Designing a nanobody against SETMAR

How can a binder cover exposed hydrocarbon on a protein without stranding the charges that lie beside it? That is the problem posed by this site on the histone-lysine N-methyltransferase SETMAR from Aculeata, where helices and loops place aromatic and aliphatic side chains among acidic and basic ones.

Target sequence: MSAAYTKRLEAVFLRCHPKGPKLSFTSAAKYLHKSTQFVKKWVERYKETKNVDDLPNRGLKQSSDIRENKMILRLFEKNPTLSLRKGQAFLARKGINVGITTLKRRLDEHGVKWHST

Starting nanobody: QVQLQESGGGLVQAGGSLRLSCTYSGQTDNILLIGWFRQAPGKERETVATIYIPLGLIQYADAVKGRFTISRDNAKDTVYLEMNSLKPEDTAVYYCASIHRSSDGGFKYNWGQGTQVTVSS

Backbone model:
């Protein structure tokens, strides 16, 4: 994990994570030695993902993300000659929008092969 | 990766006490929160008590305030839940869990295996 994500994620956790302490913007900024604008920026960025972990009452987005990852892995396992760009295009037609770098990383993390043409 | 192991569950009569332990090991640098959750039969898993690790901030569910105490022993990498004045409603599987920063720009849970607590009337 990059150092850039450490304080950003802590700001989000302190301010708005369902299991976090829900500090004010000012209190969270003070503990992180950052500005209130830093906390507001990263909280707003995180809200776009809507990744809120309420076990086992997680919303459809969490289940959808798990299904998307499974579909990605299955596609390349069944089609080992598929390029990353062709796979990306296929996934996009299925409503799964993932960048090439992210796609490569997920496949590599699970030991799934892909064709580098 | 963090490994969590619970112990201390069992059968106890109403009004009694139990102490749960959770030992954590592995990559602990990214832990933001560690604590206790529970799930009773036919119910959803719920928060019981947590510690926000960087600041030591403690939170309790309303149902356990004044009866349960969470504490941490940093020398032993262990979190405890002291449960007093137990009620049949406290019967559940109790899980230790931690929440970590994730490299994907989000948060990740790690769960223990759970320990059964049964409170008889």

All structures and binding changes here are computed predictions, and none has been confirmed by measurement. Residues are numbered sequentially along each chain, without an antibody numbering scheme. Substitutions are always in the binder, and each mutant is made from and compared with the current lead, initially the starting nanobody.

1. Do Y52E and Y109S together affect how the binder binds the target? They seem to: predicted binding weakens greatly. The binder's Tyr52, in CDR2, rests on the target's Phe13, Leu14 and Pro21, while its Tyr109, in CDR3, grazes His17 and Lys19. The mutant has no reliable binding pose. Swapping a ring for a carboxylate on a nonpolar patch is probably costly, though the two effects cannot be separated.

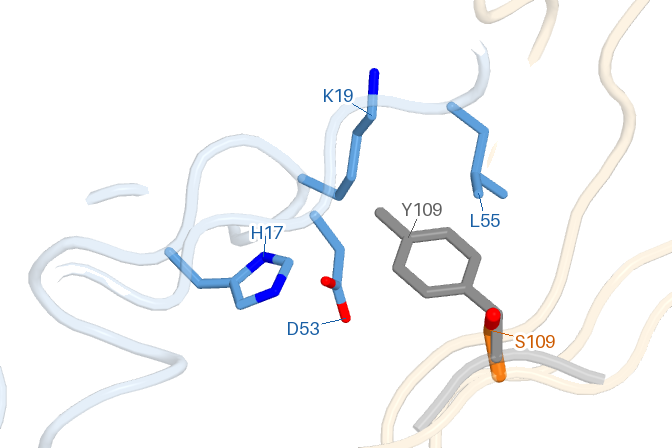
Y109S near the target's His17 and Lys19, with the mutant laid onto the earlier pose; close-ups show the old side chain gray, the new one orange and target residues blue. Dashes in these pictures mark polar contacts in a single prediction; the discussion ignores those that don't recur across predictions.

2. Characterise the binding outcome of K108E. Binding is predicted to be impaired, so the lead is unchanged. Neither lysine nor glutamate at this CDR3 position makes lasting contact with the target, and the contacts leave the cost of this charge reversal unexplained.

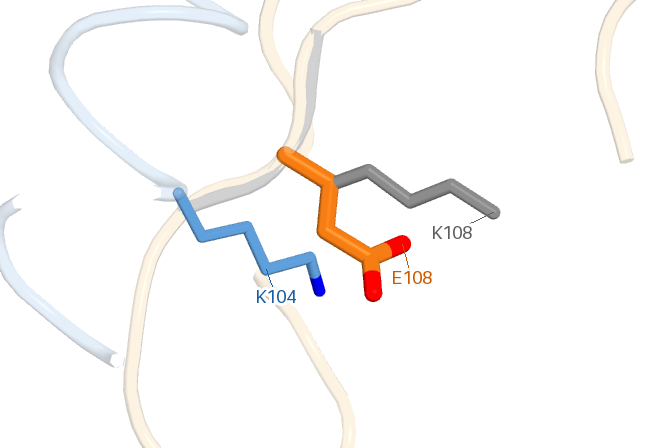
K108E and the target's Lys104, with the old binder laid onto the new pose.

3. How would Y52R with R101D change the interaction with the target? It is predicted to weaken it severely. In the lead, CDR3's Arg101 lies along the target's Met1, Thr6 and Leu9 and forms a salt bridge with Glu10. Aspartate could repel that glutamate, while arginine at 52 brings charge to the Phe13 patch. Either might explain why the mutant finds no dependable pose.

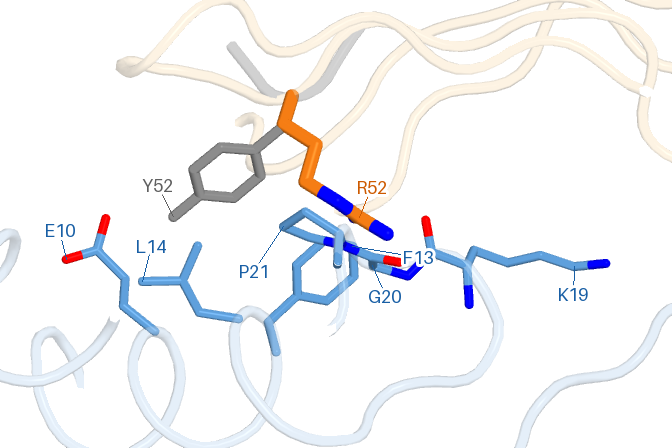
Y52R near the target's Phe13, Leu14 and Pro21, with the mutant laid onto the earlier pose.

4. Does combining L55P and G106D affect binding? Apparently so: modelled binding falls sharply. The binder's Leu55, in CDR2, sits against the target's Tyr31, and its Gly106, in CDR3, only brushes Leu9 and Tyr46. No convincing pose remains. Proline shortens the side chain and constrains the loop, so it may spoil the Tyr31 contact, but the aspartate could also contribute.

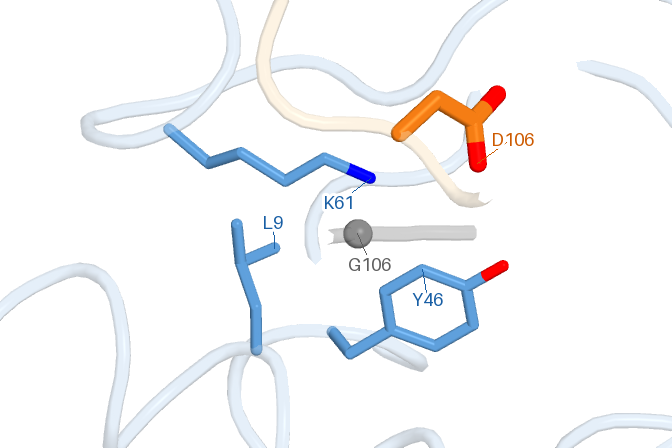
G106D with the target's Leu9, Tyr46 and Lys61.

5. Characterise the binding outcome of L57I with R101K. Predicted binding improves, and this mutant becomes the current lead. Both substitutions preserve the chemistry. Ile57, in CDR2, still touches the target's Pro21, and Lys101 keeps the contacts with Met1, Thr6 and Leu9 and the salt bridge to Glu10. The binder's Leu32 loses its contact with Glu10. None of this accounts for the gain or assigns it to one substitution.

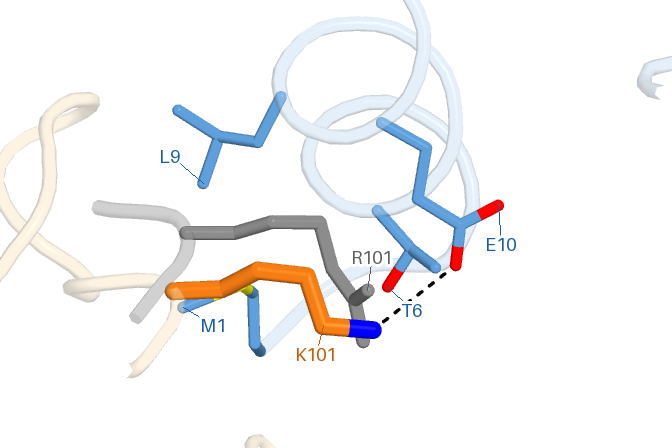
R101K beside the target's Met1, Thr6, Leu9 and Glu10.

6. How would G106E with K108E change the interaction? It would be expected to weaken it. Where glycine skimmed the target's surface, Glu106 meets Asn51 and forms a salt bridge with Arg105. The binder's Trp111 also reaches the target's Gly111, while position 108 still has no steady partner. New contacts evidently need not mean a better design. K108E is a plausible cause, since it is unfavorable alone in mutant 2.

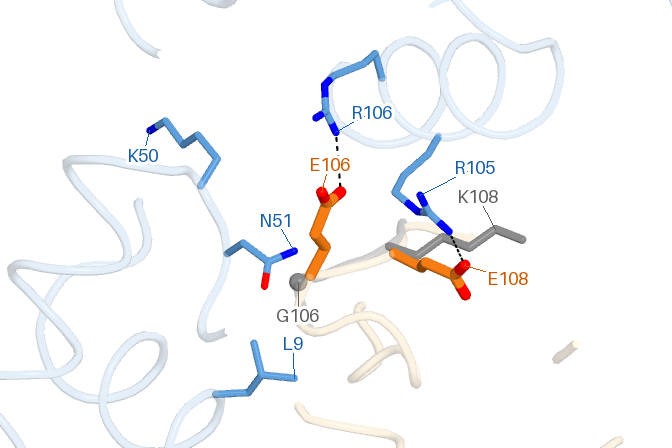
G106E and K108E with the target's Asn51, Arg105 and Arg106, the old binder laid onto the new pose.

7. Does L33Q affect how the binder binds? It seems to: predicted binding is much weaker. Leu33, in CDR1, lies against the target's Phe13 and Lys19. Glutamine still touches Phe13 but exchanges the packing on Lys19 for a hydrogen bond to its backbone. That bond probably cannot repay the cost of taking an amide out of water and setting it against an aromatic ring.

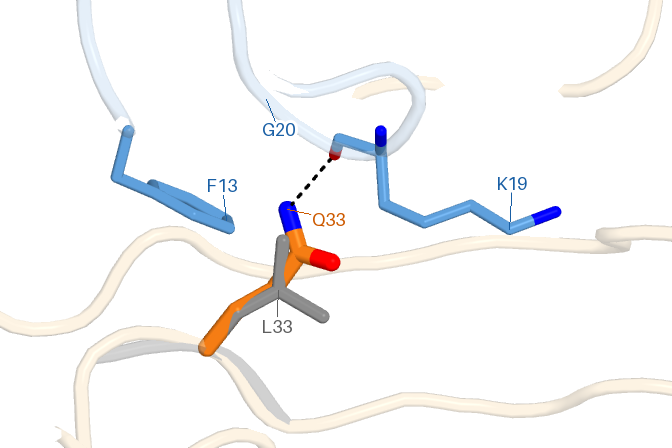
L33Q near the target's Phe13, Lys19 and Gly20, with the old binder laid onto the new pose.

8. Characterise the binding outcome of Y109S alone. The prediction is impaired binding. In the current lead, Tyr109 leans on the target's His17, whereas serine makes no persistent contact. The likely trouble is that this small, neutral side chain gives up one interaction without supplying another.

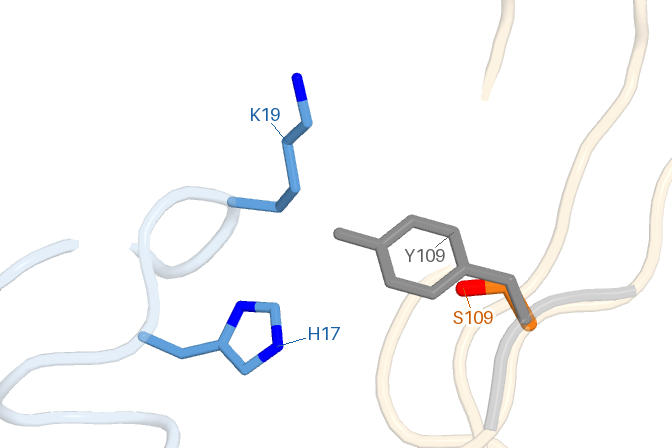
Y109S beside the target's His17 and Lys19.

9. How would Y52R with Y109K change the interaction? It would weaken it greatly, according to the prediction. The binder gives up the rings that cover the target's Phe13, Leu14 and His17, and no reliable pose emerges. Arginine may suit the nonpolar patch poorly, and lysine at 109 may be repelled by the target's nearby Lys19.

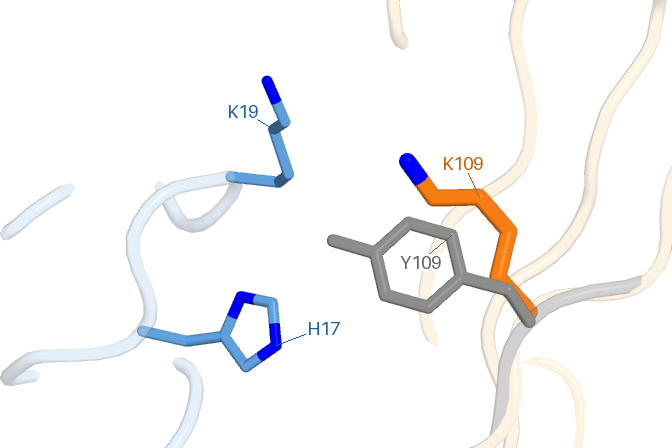
Y109K near the target's His17 and Lys19, with the mutant laid onto the earlier pose.

10. Do Y52R and P54L together affect binding? They appear to: computed binding drops steeply. The binder's Pro54 hardly reaches the target's Tyr31, though it may help shape CDR2, and Tyr52 covers Phe13 and Leu14. Again the pose is unresolved. Every charged replacement of Tyr52 has fared badly, which suggests that the ring matters, although each comes with a second substitution.

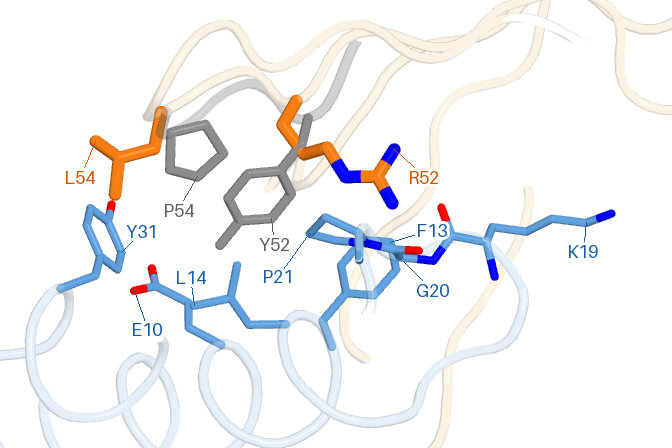
Y52R and P54L near the target's Phe13, Leu14 and Tyr31, with the mutant laid onto the earlier pose.

11. Characterise the binding outcome of L55T with K101R. Modelled binding is severely impaired. The mutant cannot be placed with confidence, so it is unclear what survives of the lead's contacts with the target's Tyr31 and Glu10. Arginine at 101 is already accommodated in the starting nanobody. Suspicion therefore falls mainly on threonine at 55, which is shorter and more polar than leucine.

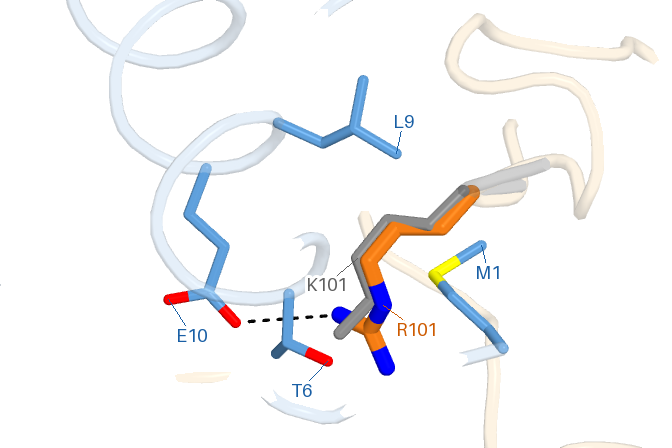
K101R beside the target's Met1, Thr6, Leu9 and Glu10.

12. How would L32P with D104E change the interaction? It is expected to weaken it markedly. The binder's Leu32, in CDR1, rests on the target's Phe13, while its Asp104, in CDR3, just grazes Asn51 and Asp53. No trustworthy pose is found. Proline could both shrink the Phe13 contact and distort CDR1, making it a likelier cause than the modest lengthening of an acid.

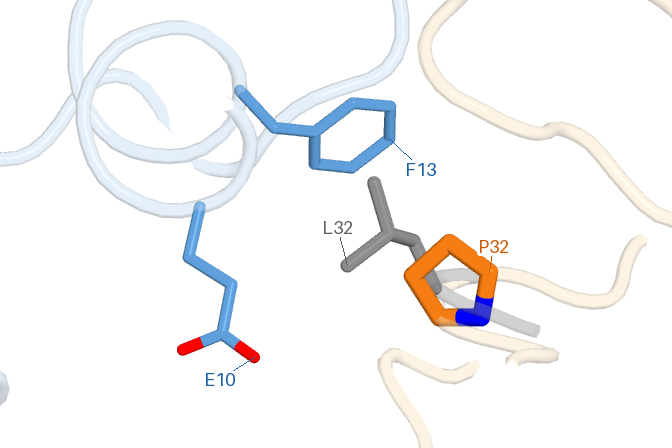
L32P near the target's Glu10 and Phe13, with the mutant laid onto the earlier pose.

13. Does L55N affect how the binder binds? It seems to: predicted binding weakens greatly. With this single substitution, a binder whose Leu55 sat on the target's Tyr31 no longer has a well-defined pose. Asparagine is close to leucine in size but polar. Together with the proline and threonine mutants, this suggests that position 55 needs a substantial nonpolar surface.

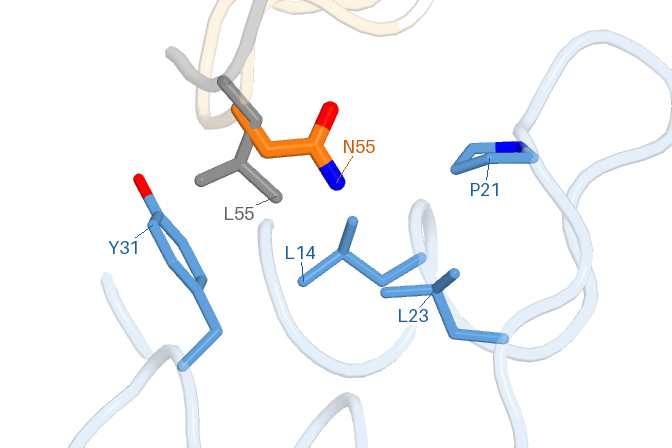
L55N near the target's Leu14, Pro21, Leu23 and Tyr31, with the mutant laid onto the earlier pose.

14. Characterise the binding outcome of P54A with K101S. Binding is predicted to be greatly impaired. Ser101 keeps only the target's Leu9, losing Met1, Thr6 and the Glu10 salt bridge, and position 54 now brushes Glu10 instead of Tyr31. The binder's Tyr52 gains a hydrogen bond to Glu10, but its Gly105 loses a backbone hydrogen bond with the target's Val52. Removing proline may loosen CDR2, or serine may alter how CDR3 sits; the pair cannot tell us which.

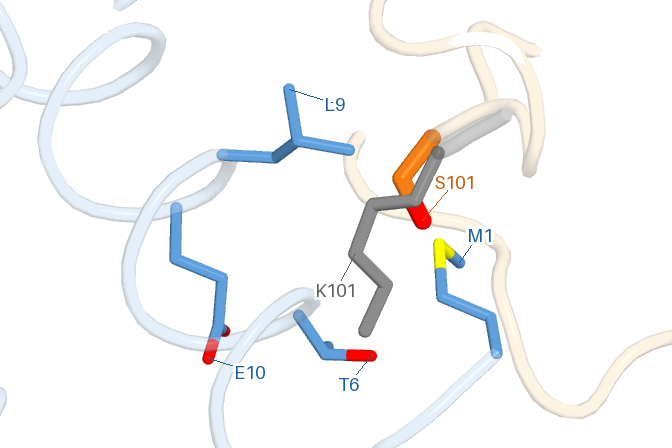
K101S beside the target's Met1, Thr6, Leu9 and Glu10.

15. How would L55Y with Y109D change the interaction? It is predicted to strengthen it, and both substitutions pass into the current lead. Tyr55 keeps the contact with the target's Tyr31, hydrogen-bonds to its backbone and extends to the target's Leu32. Asp109 trades packing on His17 for a salt bridge with Lys19, which serine cannot make. The binder's Ile57 shifts from Pro21 to Tyr31 and its Ile99 gains His17, while its Leu33 and Thr47 let go of Lys19. Both new side chains suit their neighbors, so either or both may be responsible.

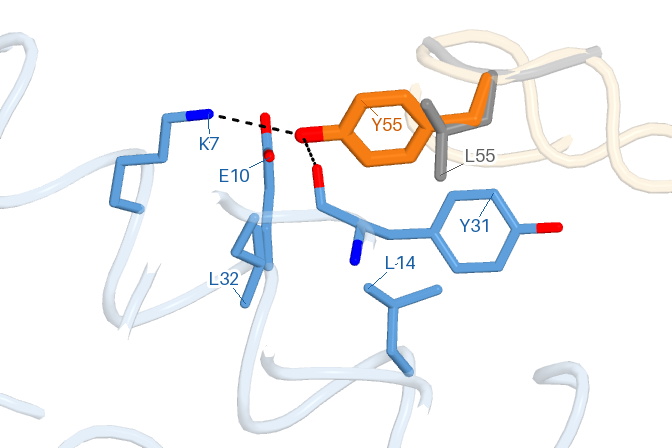
L55Y with the target's Leu14, Tyr31 and Leu32, the old binder laid onto the new pose.

16. Do I99Q and D109Y together affect binding? They seem to: modelled binding is far weaker. Ile99, in CDR3, nestles against the target's Phe13, His17 and Lys19, and Asp109 pairs with Lys19. The mutant has no credible pose. Tyrosine at 109 cannot keep the salt bridge but is tolerated in earlier leads, so another amide beside Phe13 is probably the larger problem.

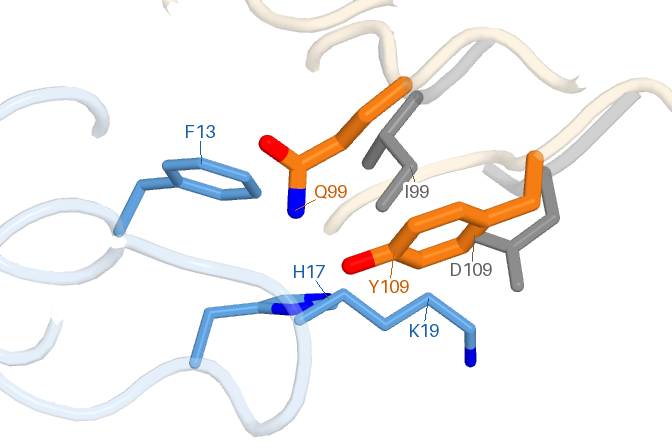
I99Q and D109Y near the target's Phe13, His17 and Lys19, with the mutant laid onto the earlier pose.

17. Characterise the binding outcome of G106E alone. Predicted binding is essentially unchanged, and the lead keeps its glycine. Gly106 only skims the target's Leu9 and Tyr46, and glutamate finds no stable partner. The binder's Tyr52 gains a hydrogen bond to Glu10 without evident benefit. This tolerance fits the idea that K108E causes the decline in mutant 6, though the background differs.

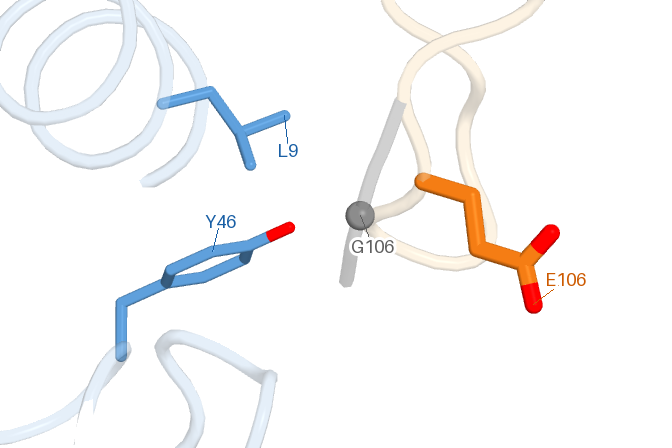
G106E with the target's Leu9 and Tyr46.

18. How would K101P change the interaction? It is expected to strengthen it, making this mutant the current lead. By now Lys101 touches the target's Met1, Thr6 and Leu9 but no longer bridges to Glu10. Proline retains only Met1, while the binder's Tyr52 gains the hydrogen bond to Glu10 and its Ile99 loses His17. That bond also appears in mutants 14 and 17, so the contacts alone do not explain the gain. Proline may stiffen CDR3 in a useful shape, as serine would not.

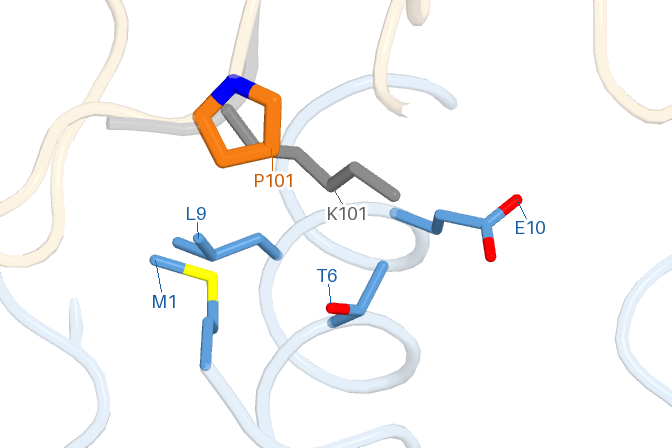
K101P beside the target's Met1, Thr6, Leu9 and Glu10.

Mutant 18 is the best design overall, carrying L55Y, L57I, R101P and Y109D relative to the start. It is predicted to bind far better than the starting nanobody, and its interface is modelled with confidence.

Final sequence: QVQLQESGGGLVQAGGSLRLSCTYSGQTDNILLIGWFRQAPGKERETVATIYIPYGIIQYADAVKGRFTISRDNAKDTVYLEMNSLKPEDTAVYYCASIHPSSDGGFKDNWGQGTQVTVSS

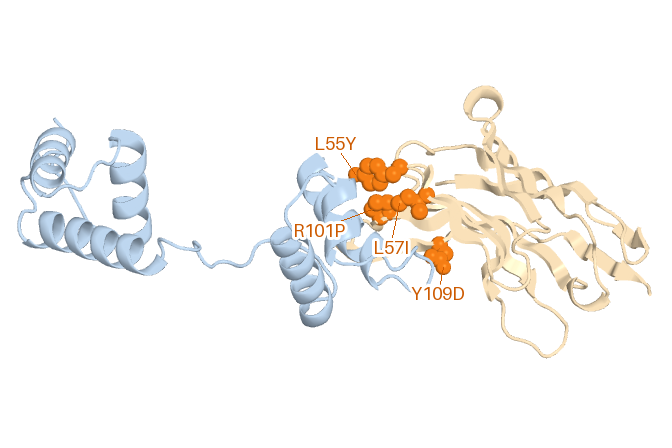
The whole final complex, with the target pale blue, the binder pale orange and the side chains that differ from the start as orange spheres.

What, then, does this target want from a binder? The predictions favor nonpolar cover for its Phe13, supplied by the binder's Leu32, Leu33, Tyr52, Ile99 and Phe107. Phe107 also reaches the target's Leu9, Val12, His17 and Tyr46, though no mutant tests it. The target's Tyr31 is best served by a large hydrophobic side chain at binder position 55, with tyrosine adding a backbone hydrogen bond and Ile57 packing alongside.

Around this core, the favored design pairs an acid at 109 with the target's Lys19, which the framework's Phe37 and Trp111 also contact, and offers the Tyr52 hydroxyl to Glu10. Position 101 does well with proline once the Glu10 salt bridge has lapsed, and position 106 tolerates glycine or glutamate.

The predictions argue against glutamine at 33, asparagine at 55, glutamate at 108 and serine at 109. Less certainly, because the evidence comes from paired substitutions, they also discourage charge at 52, glutamine at 99, proline at 32, proline or threonine at 55, and replacing Pro54. Overall, they favor adding polar interactions only where the nonpolar packing on the target's Phe13 and Tyr31 is preserved.